The surface this nanobody covers is a largely hydrophobic patch of helices and adjoining loops, with leucines, prolines and tyrosines bordered by a few charged side chains. It belongs to a Eucalyptus bifunctional inhibitor/plant lipid transfer protein/seed storage helical domain-containing protein. All structures and binding effects here are predictions, not laboratory observations.

Target: MTRKGPSPLVTSLLVTALILSSQLAPRVEAVCDASRLLPCLPAFGSPYVQPTAECCGRLKEQQPCLCDFMKDPRYRKYVDSPRAKEILQTCQIPYPRC

Starting binder: QVQLVETGGGLVQPGGSLKLSCAASGSTLRPLLTGWYRQAPGKQRELVATMYGDRGKNSEDSVKGRFTISRDNAKNTVYLQMNSLKPEDTAVYYCNAWYDDGGLSNYWGQGTQVTVSS

Co-folded model of the target and the binder:
């Protein structure tokens, strides 16, 4: 599996690596895009704000990318956190094993 | 450093209207997401409305149809139009904004009091 990251080069490699990892499944373009999670920011920023249905849908969409976001210094503070675990649990999304 | 300053609070009678402003300074960046929150005495701070991008707007159920968030990019200011105000809307209102300035950063204003009373 090639490295995943926020750069355009890594994004292209992620699409290819997912296909190679599954061998014959085509990769969705721009699969890893942290901007898709913008609707989740209120929930990440406050323990009393629950994730909306839109936020949960975006987390499900980006679920294959969560480990990459947890390793990225720009997002790690929020995605690799106890609050992220609570949000994923509320959205019924398994916390990723990285 | 971004600084957020809320203005426009005050005393208003039930059924009245107020327009809150949140002016951002200290950066030329536009926020990824801006939100209005409120905290009534003895209660937890709660989200009221959010805006992301130019068009992504949400309001919480308790204020849906009465409060509208908007933005003036030229003034780097976000607004909360509050109509049909009720006594239960009495709270300190805070703005909050998220920026990408080399990483995700989150800023709060100091708040403005809104009092809805006869």
């Amino acid at each position: 599996m090639t490295r995943k990251g926020p750069s355009p080069l890594v994004t292209s490699l992620l699409v290819t690596a997912l296909i190679l990892s599954s061998q014959l499944a085509p990769r969705v373009e721009a699969v890893c895009d942290a901007s898709r999670l913008l609707p989740c920011l209120p929930a990440f920023g406050s323990p009393y704000v629950q994730p909306t249905a839109e936020c949960c849908g975006r987390l499900k969409e980006q679920q294959p990318c969560l480990c990459d976001f947890m390793k990225d210094p720009r997002y790690r503070k929020y995605v690799d956190s106890p609050r992220a675990k609570e949000i994923l649990q509320t959205c019924q999304i398994p916390y990723p094993r990285c | 450093q971004v600084q957020l300053v809320e203005t426009g609070g005050g005393l208003v009678q039930p059924g009245g209207s107020l327009k809150l402003s949140c002016a951002a300074s200290g950066s030329t960046l536009r926020p990824l997401l801006t939100g209005w929150y409120r905290q009534a005495p003895g209660k937890q701070r709660e989200l009221v409305a959010t805006m992301y991008g130019d068009r992504g707007k949400n309001s919480e159920d308790s204020v849906k149809g009465r409060f509208t968030i908007s933005r003036d990019n030229a003034k780097n200011t976000v607004y909360l139009q509050m109509n049909s105000l009720k006594p239960e809307d009495t709270a300190v209102y805070y703005c909050n904004a998220w920026y990408d300035d080399g990483g995700l950063s989150n800023y709060w204003g100091q708040g403005t009091q809104v009092t809805v009373s006869s």

Numbering runs sequentially along each chain, without an antibody scheme. Each mutant of the binder is made from, and compared with, the parent sequence, meaning the best design so far.

The first mutant changes leucine 32 to lysine in CDR1 and glycine 103 to leucine in CDR3. Leu32 rests on target Leu38, while Gly103 has no lasting contact. The pair is predicted to diminish binding. Lys32 only grazes Leu38, Leu103 brushes target Pro73 and Arg74, and binder Tyr52 loses its hydrogen bond to target Glu54. Poorer hydrophobic packing may contribute, though either edit could be responsible.

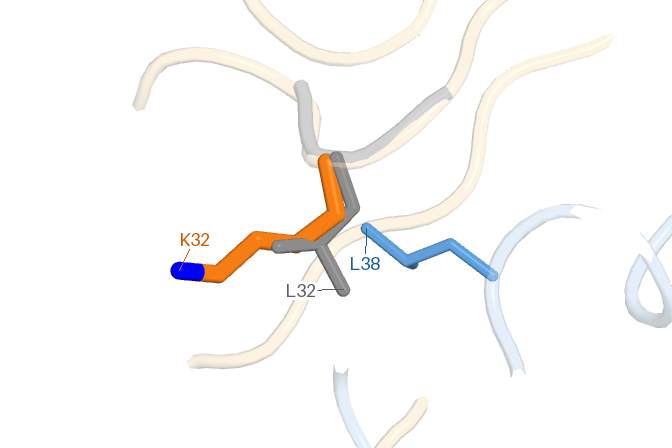
Leucine 32 (gray) to lysine (orange), with target Leu38 in blue. Throughout, dashed lines are the polar contacts of just the one model drawn; the discussion ignores those that don't recur across predictions.

Tryptophan 98 to glutamine replaces a CDR3 ring lying against target Leu41, Gly45 and Tyr78. The predicted effect is strongly negative. No reliable binding arrangement emerges, probably because a small polar amide cannot cover this nonpolar surface.

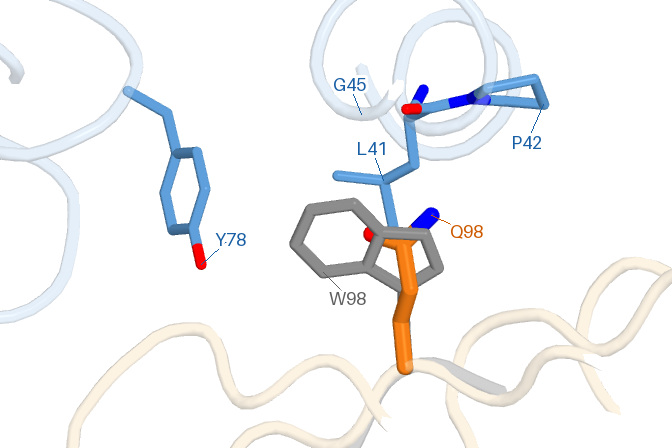
Tryptophan 98 to glutamine, overlaid on the parent pose, with target Leu41, Pro42, Gly45 and Tyr78.

In CDR2, tyrosine 52 to tryptophan alters a residue that touches target Leu38 and Pro39 and hydrogen-bonds to Glu54. This mutant comes out far behind in the prediction. Its placement is uncertain, and the larger ring may not fit.

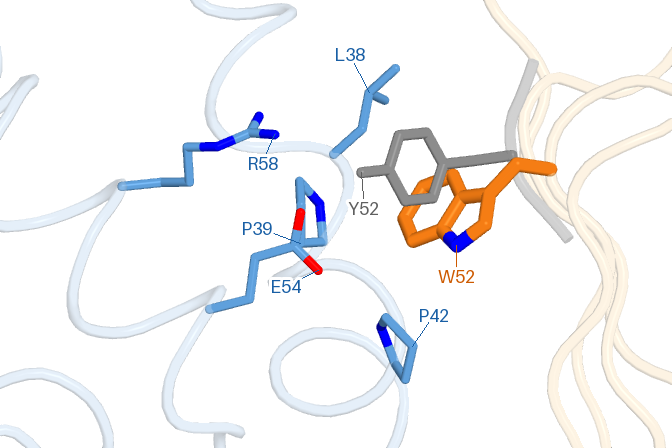
Tyrosine 52 to tryptophan, with target Leu38, Pro39, Pro42, Glu54 and Arg58.

Tryptophan 98 to tyrosine offers target Leu41, Gly45 and Tyr78 a different aromatic partner. The calculation strongly disfavors it. Tyr98 still meets Leu41 and Tyr78, even hydrogen-bonding to the Leu41 backbone, but loses Gly45. Glycine leaves a helix surface open, and covering it may take the broader indole.

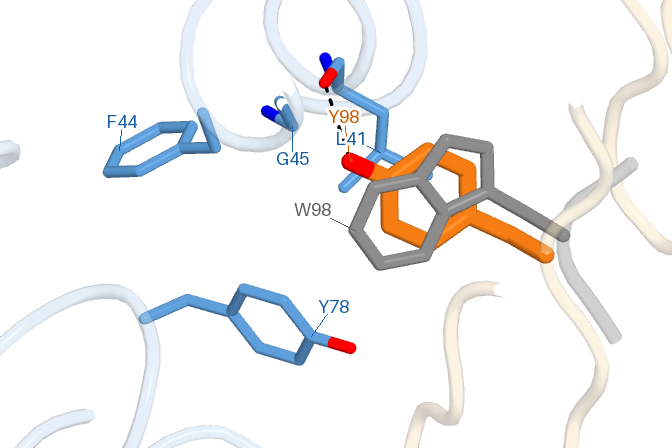
Tryptophan 98 to tyrosine, with target Leu41, Phe44, Gly45 and Tyr78.

Leucine 32 to glutamate comes with leucine 104 to arginine in CDR3; these leucines contact target Leu38 and Tyr78, respectively. Together the edits are predicted to diminish binding sharply. The complex is poorly defined, plausibly because charges replace two hydrophobic contacts, though their effects cannot be separated.

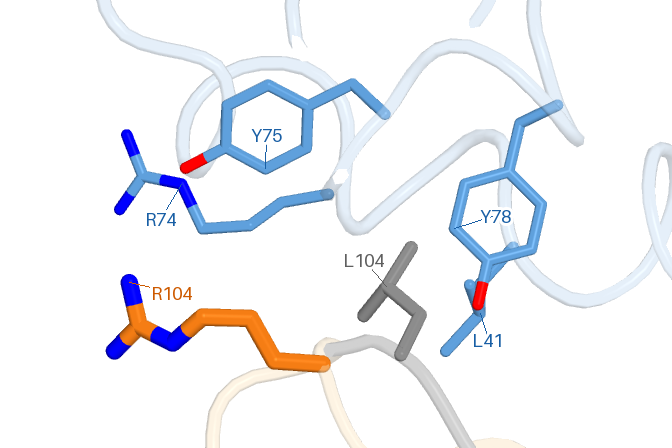
Leucine 104 to arginine, with target Leu41, Arg74, Tyr75 and Tyr78.

Leucine 33 to isoleucine reshapes a CDR1 side chain seated on target Leu41 and Pro42. It comes out behind in the prediction. Both contacts survive and binder Tyr37 gains target Val49, so the contacts do not explain the setback.

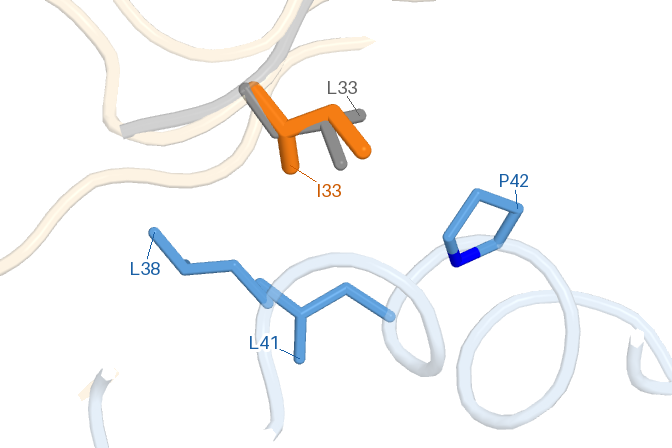
Leucine 33 to isoleucine, with target Leu38, Leu41 and Pro42.

Tyrosine 52 to leucine exchanges the ring touching target Leu38, Pro39 and Glu54 for an aliphatic group. The predicted effect is negative. Leu52 retains only Leu38, and binder Leu47 loses target Pro42. New CDR3 contacts with target Phe44 and Arg74 apparently fail to compensate.

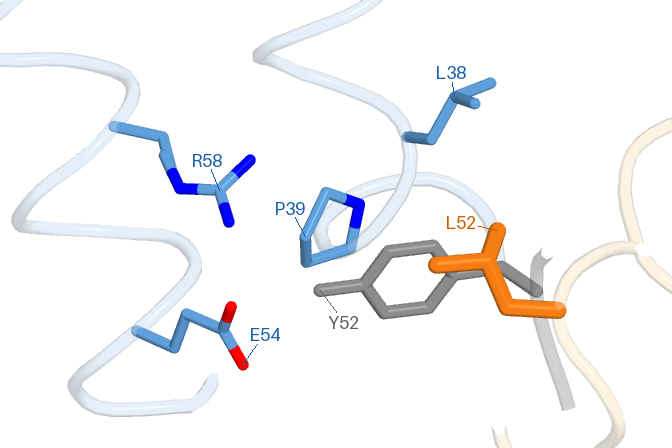
Tyrosine 52 to leucine, with target Leu38, Pro39, Glu54 and Arg58.

Leucine 32 to tyrosine puts a ring where the binder meets target Leu38. It is heavily disfavored by the calculation. The binder finds no convincing position, suggesting that this site cannot accommodate a long, rigid aromatic.

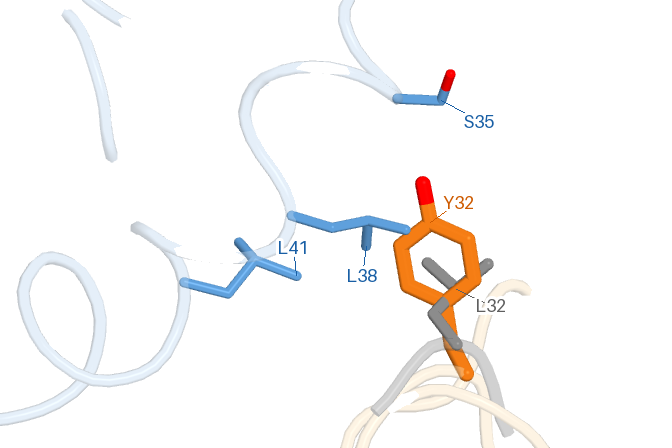
Leucine 32 to tyrosine, with target Ser35, Leu38 and Leu41.

Asparagine 106 to leucine changes a CDR3 residue with no consistent target partner. The edit is predicted to boost binding and joins the parent sequence. Leu106 lightly touches target Gly45 and Tyr78, while binder Leu104 gains a backbone-to-backbone hydrogen bond with target Arg74. The leucine may extend the hydrophobic patch or help position the loop.

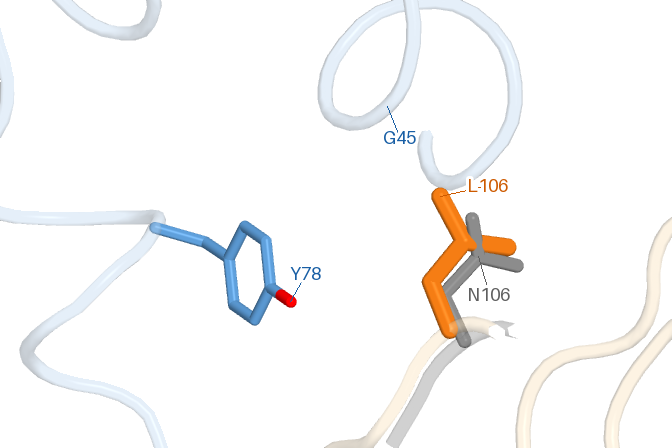
Asparagine 106 to leucine, with target Gly45 and Tyr78.

Tyrosine 52 to glutamine replaces a ring that now contacts target Pro39 and hydrogen-bonds to Glu54. The predicted effect is neutral, and tyrosine stays. Gln52 leans on target Leu38 instead, so the Glu54 bond seems dispensable here.

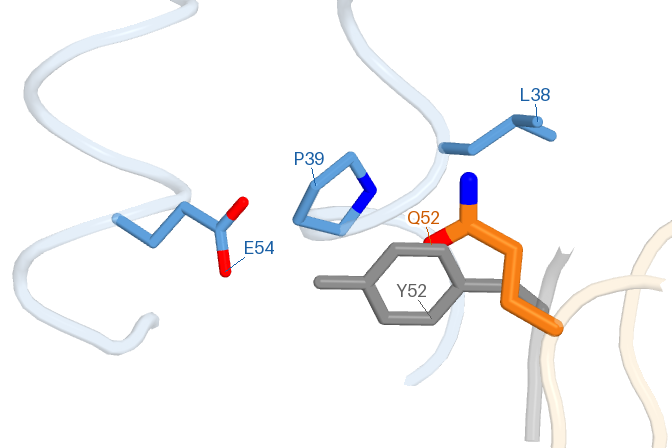
Tyrosine 52 to glutamine, with target Leu38, Pro39 and Glu54.

Glycine 103 to asparagine adds a side chain where CDR3 now skims target Arg74. The mutant comes out about level in the prediction and is not retained. Asn103 has no stable contact. Binder Asp100 gains a salt bridge to Arg74, and the backbone bond of binder Leu104 shifts from Arg74 to target Tyr78, perhaps an even trade.

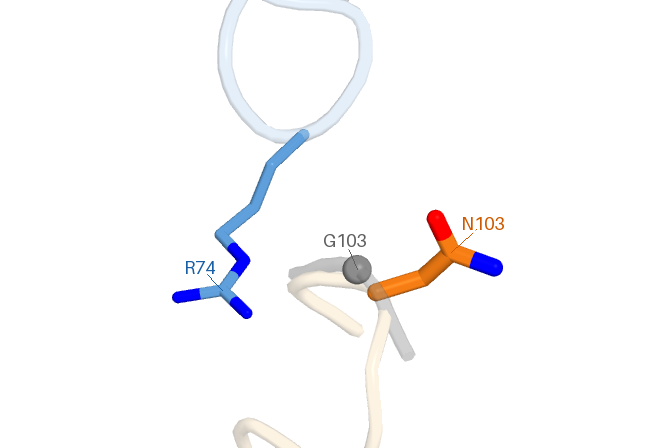
Glycine 103 to asparagine, with target Arg74.

Next, tyrosine 52 to glutamate accompanies leucine 104 to glutamine. Tyr52 engages target Pro39 and Glu54; Leu104 lies against target Tyr75 and Tyr78 and bonds to the Arg74 backbone. The calculation strongly disfavors the pair. No dependable complex results. Repulsion from Glu54 and lost packing against the tyrosines are both plausible causes.

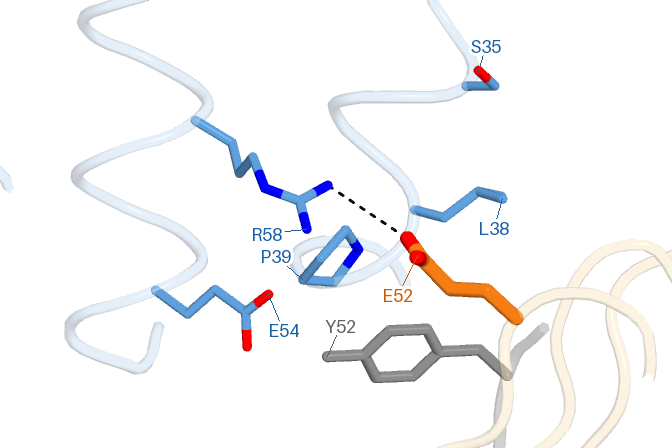
Tyrosine 52 to glutamate, with target Ser35, Leu38, Pro39, Glu54 and Arg58.

Glycine 56 to serine in CDR2 and serine 105 to asparagine in CDR3 alter two residues without persistent target contacts. This mutant comes out ahead in the prediction, and both edits carry forward. Ser56 still has no partner, while Asn105 grazes target Lys77 and Tyr78. Binder Tyr52 regains target Leu38, and the backbone bond of binder Leu104 moves to Tyr78. Loop adjustment may explain the gain, but neither edit can be credited alone.

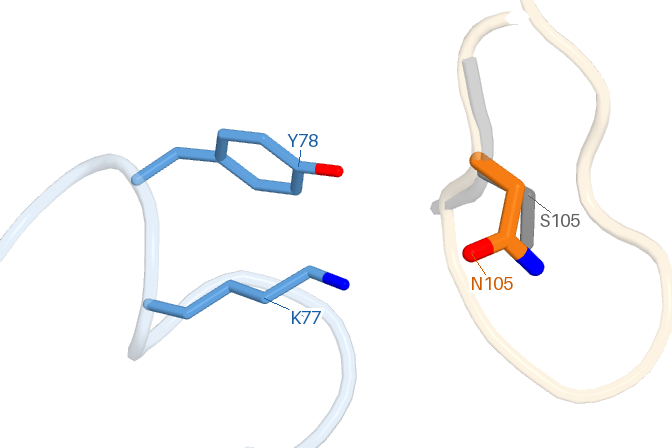
Serine 105 to asparagine, with target Lys77 and Tyr78.

Leucine 33 to arginine changes the partner of target Leu41 and Pro42. The predicted effect is severely negative. The binder cannot be placed reliably, probably because this nonpolar spot offers nothing to offset burying a charge.

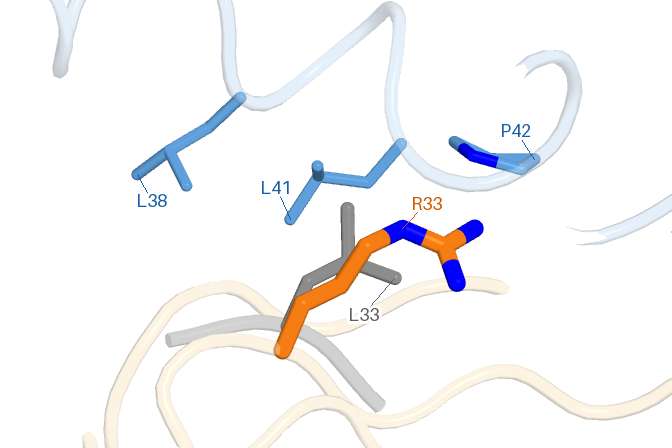
Leucine 33 to arginine, with target Leu38, Leu41 and Pro42.

Leucine 32 to isoleucine is paired with tyrosine 52 to phenylalanine. Both original residues touch target Leu38, and Tyr52 also reaches Pro39 and Glu54. The mutant falls far behind in the prediction. Both replacements contact only Leu38, and binder Leu47 loses target Pro42, although binder Asn105 gains a hydrogen bond to target Lys77. Since glutamine gives up the Glu54 bond harmlessly, altered packing at either position may matter more than the missing hydroxyl.

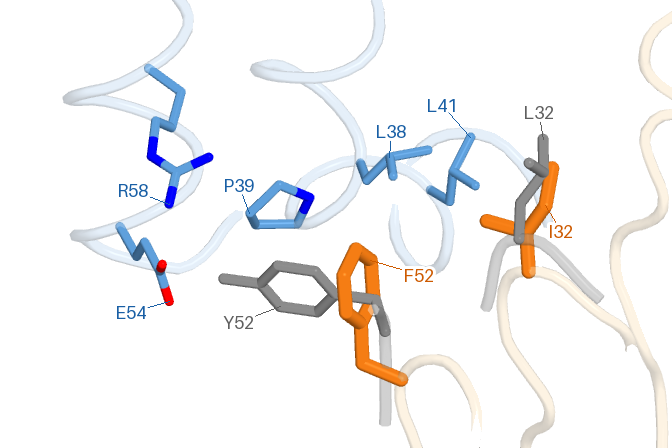
Tyrosine 52 to phenylalanine and leucine 32 to isoleucine, with target Leu38, Pro39, Leu41, Glu54 and Arg58.

Aspartate 100 to leucine replaces a CDR3 residue currently salt-bridged to target Arg74. It is favored by the calculation and enters the parent sequence. Leu100 lies against Arg74, binder Trp98 adds target Phe44, and binder Leu104 picks up target Tyr75 as its backbone bond returns to Arg74. Exposed salt bridges often contribute little, and arginine's aliphatic stem may suit a hydrophobic neighbor.

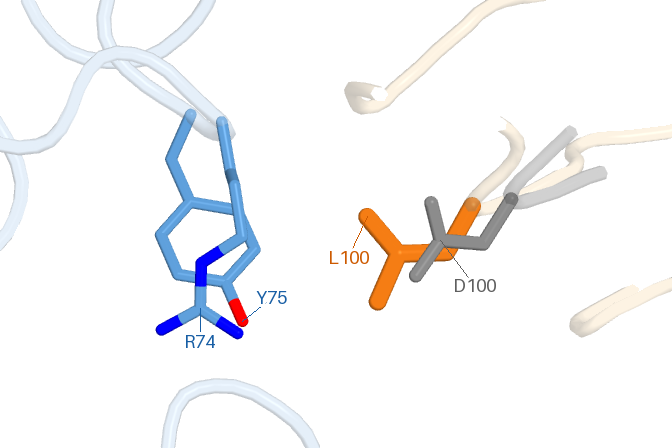
Aspartate 100 to leucine, with target Arg74 and Tyr75.

Glycine 102 to leucine enlarges a CDR3 residue that just reaches target Arg74. It is predicted to diminish binding greatly. Leu102 makes the same marginal contact, while binder Tyr52 loses its bond to target Glu54. That hardly explains so large an effect; the loop may need glycine's backbone freedom.

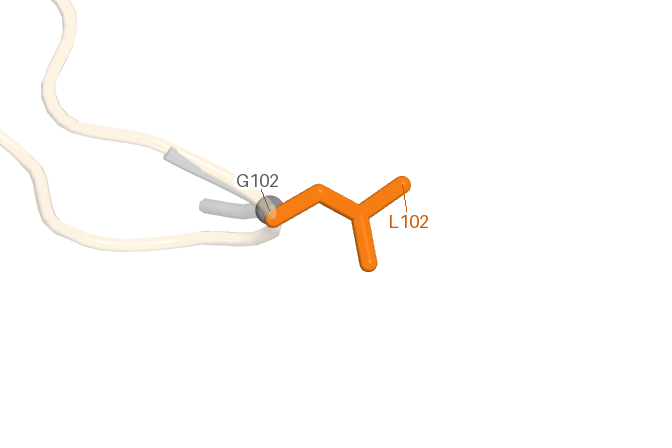
Glycine 102 to leucine, with no target residue near enough to draw.

Tryptophan 98 to lysine is combined with leucine 100 to isoleucine. Trp98 spans target Leu41, Phe44, Gly45 and Tyr78, and Leu100 rests on target Arg74. The pair comes out far behind in the prediction. Its binding geometry is unresolved. Losing the indole is the likelier cause, given the other Trp98 mutants, but Ile100 is not tested alone.

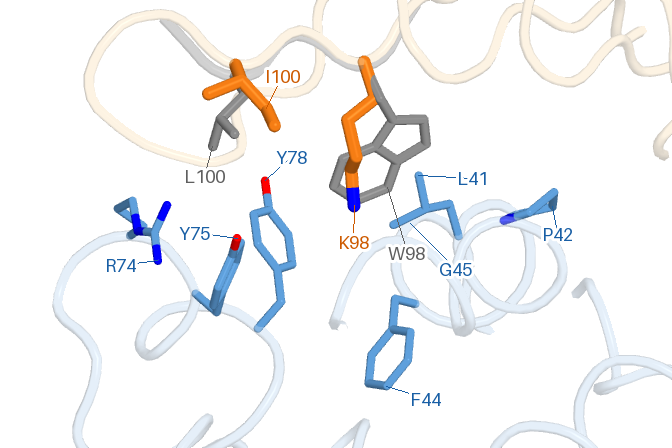
Tryptophan 98 to lysine and leucine 100 to isoleucine, overlaid on the parent pose, with target residues including Leu41, Phe44, Gly45, Arg74 and Tyr78.

The best design carries glycine 56 to serine, aspartate 100 to leucine, serine 105 to asparagine and asparagine 106 to leucine. It comes out far ahead of the start in the prediction, with a confidently modelled interface.

Final binder: QVQLVETGGGLVQPGGSLKLSCAASGSTLRPLLTGWYRQAPGKQRELVATMYGDRSKNSEDSVKGRFTISRDNAKNTVYLQMNSLKPEDTAVYYCNAWYLDGGLNLYWGQGTQVTVSS

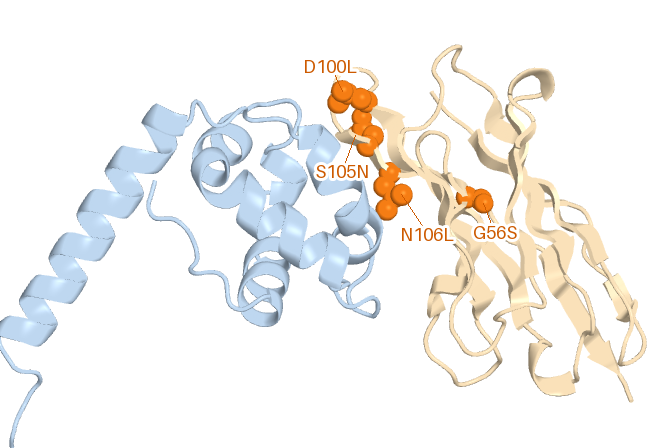
The final complex, with the target pale blue, the binder pale orange and the changed side chains as orange spheres.

For this target, the predictions favor closely fitted hydrophobic side chains. The binder's Trp98 supplies a broad ring across target Leu41, Phe44, Gly45 and Tyr78, while its Leu32 and Leu33 cover target Leu38, Leu41 and Pro42. Binder position 52, beside target Leu38 and Glu54, accepts tyrosine or glutamine. The unedited framework residues Gln44 and Leu47 contact target Tyr48, Pro42 and Val49. In CDR3, the preferred design sets leucines at 100, 104 and 106 against target Arg74, Tyr75, Tyr78 and Gly45, and keeps its own Gly102. Binder Ser56 and Asn105 are supported only as a pair.

The predictions argue against charging the binder's hydrophobic contacts, replacing Trp98, or introducing bulkier rings at 32 and 52. Shape appears to count alongside hydrophobicity, since even isoleucine is disfavored in place of Leu33.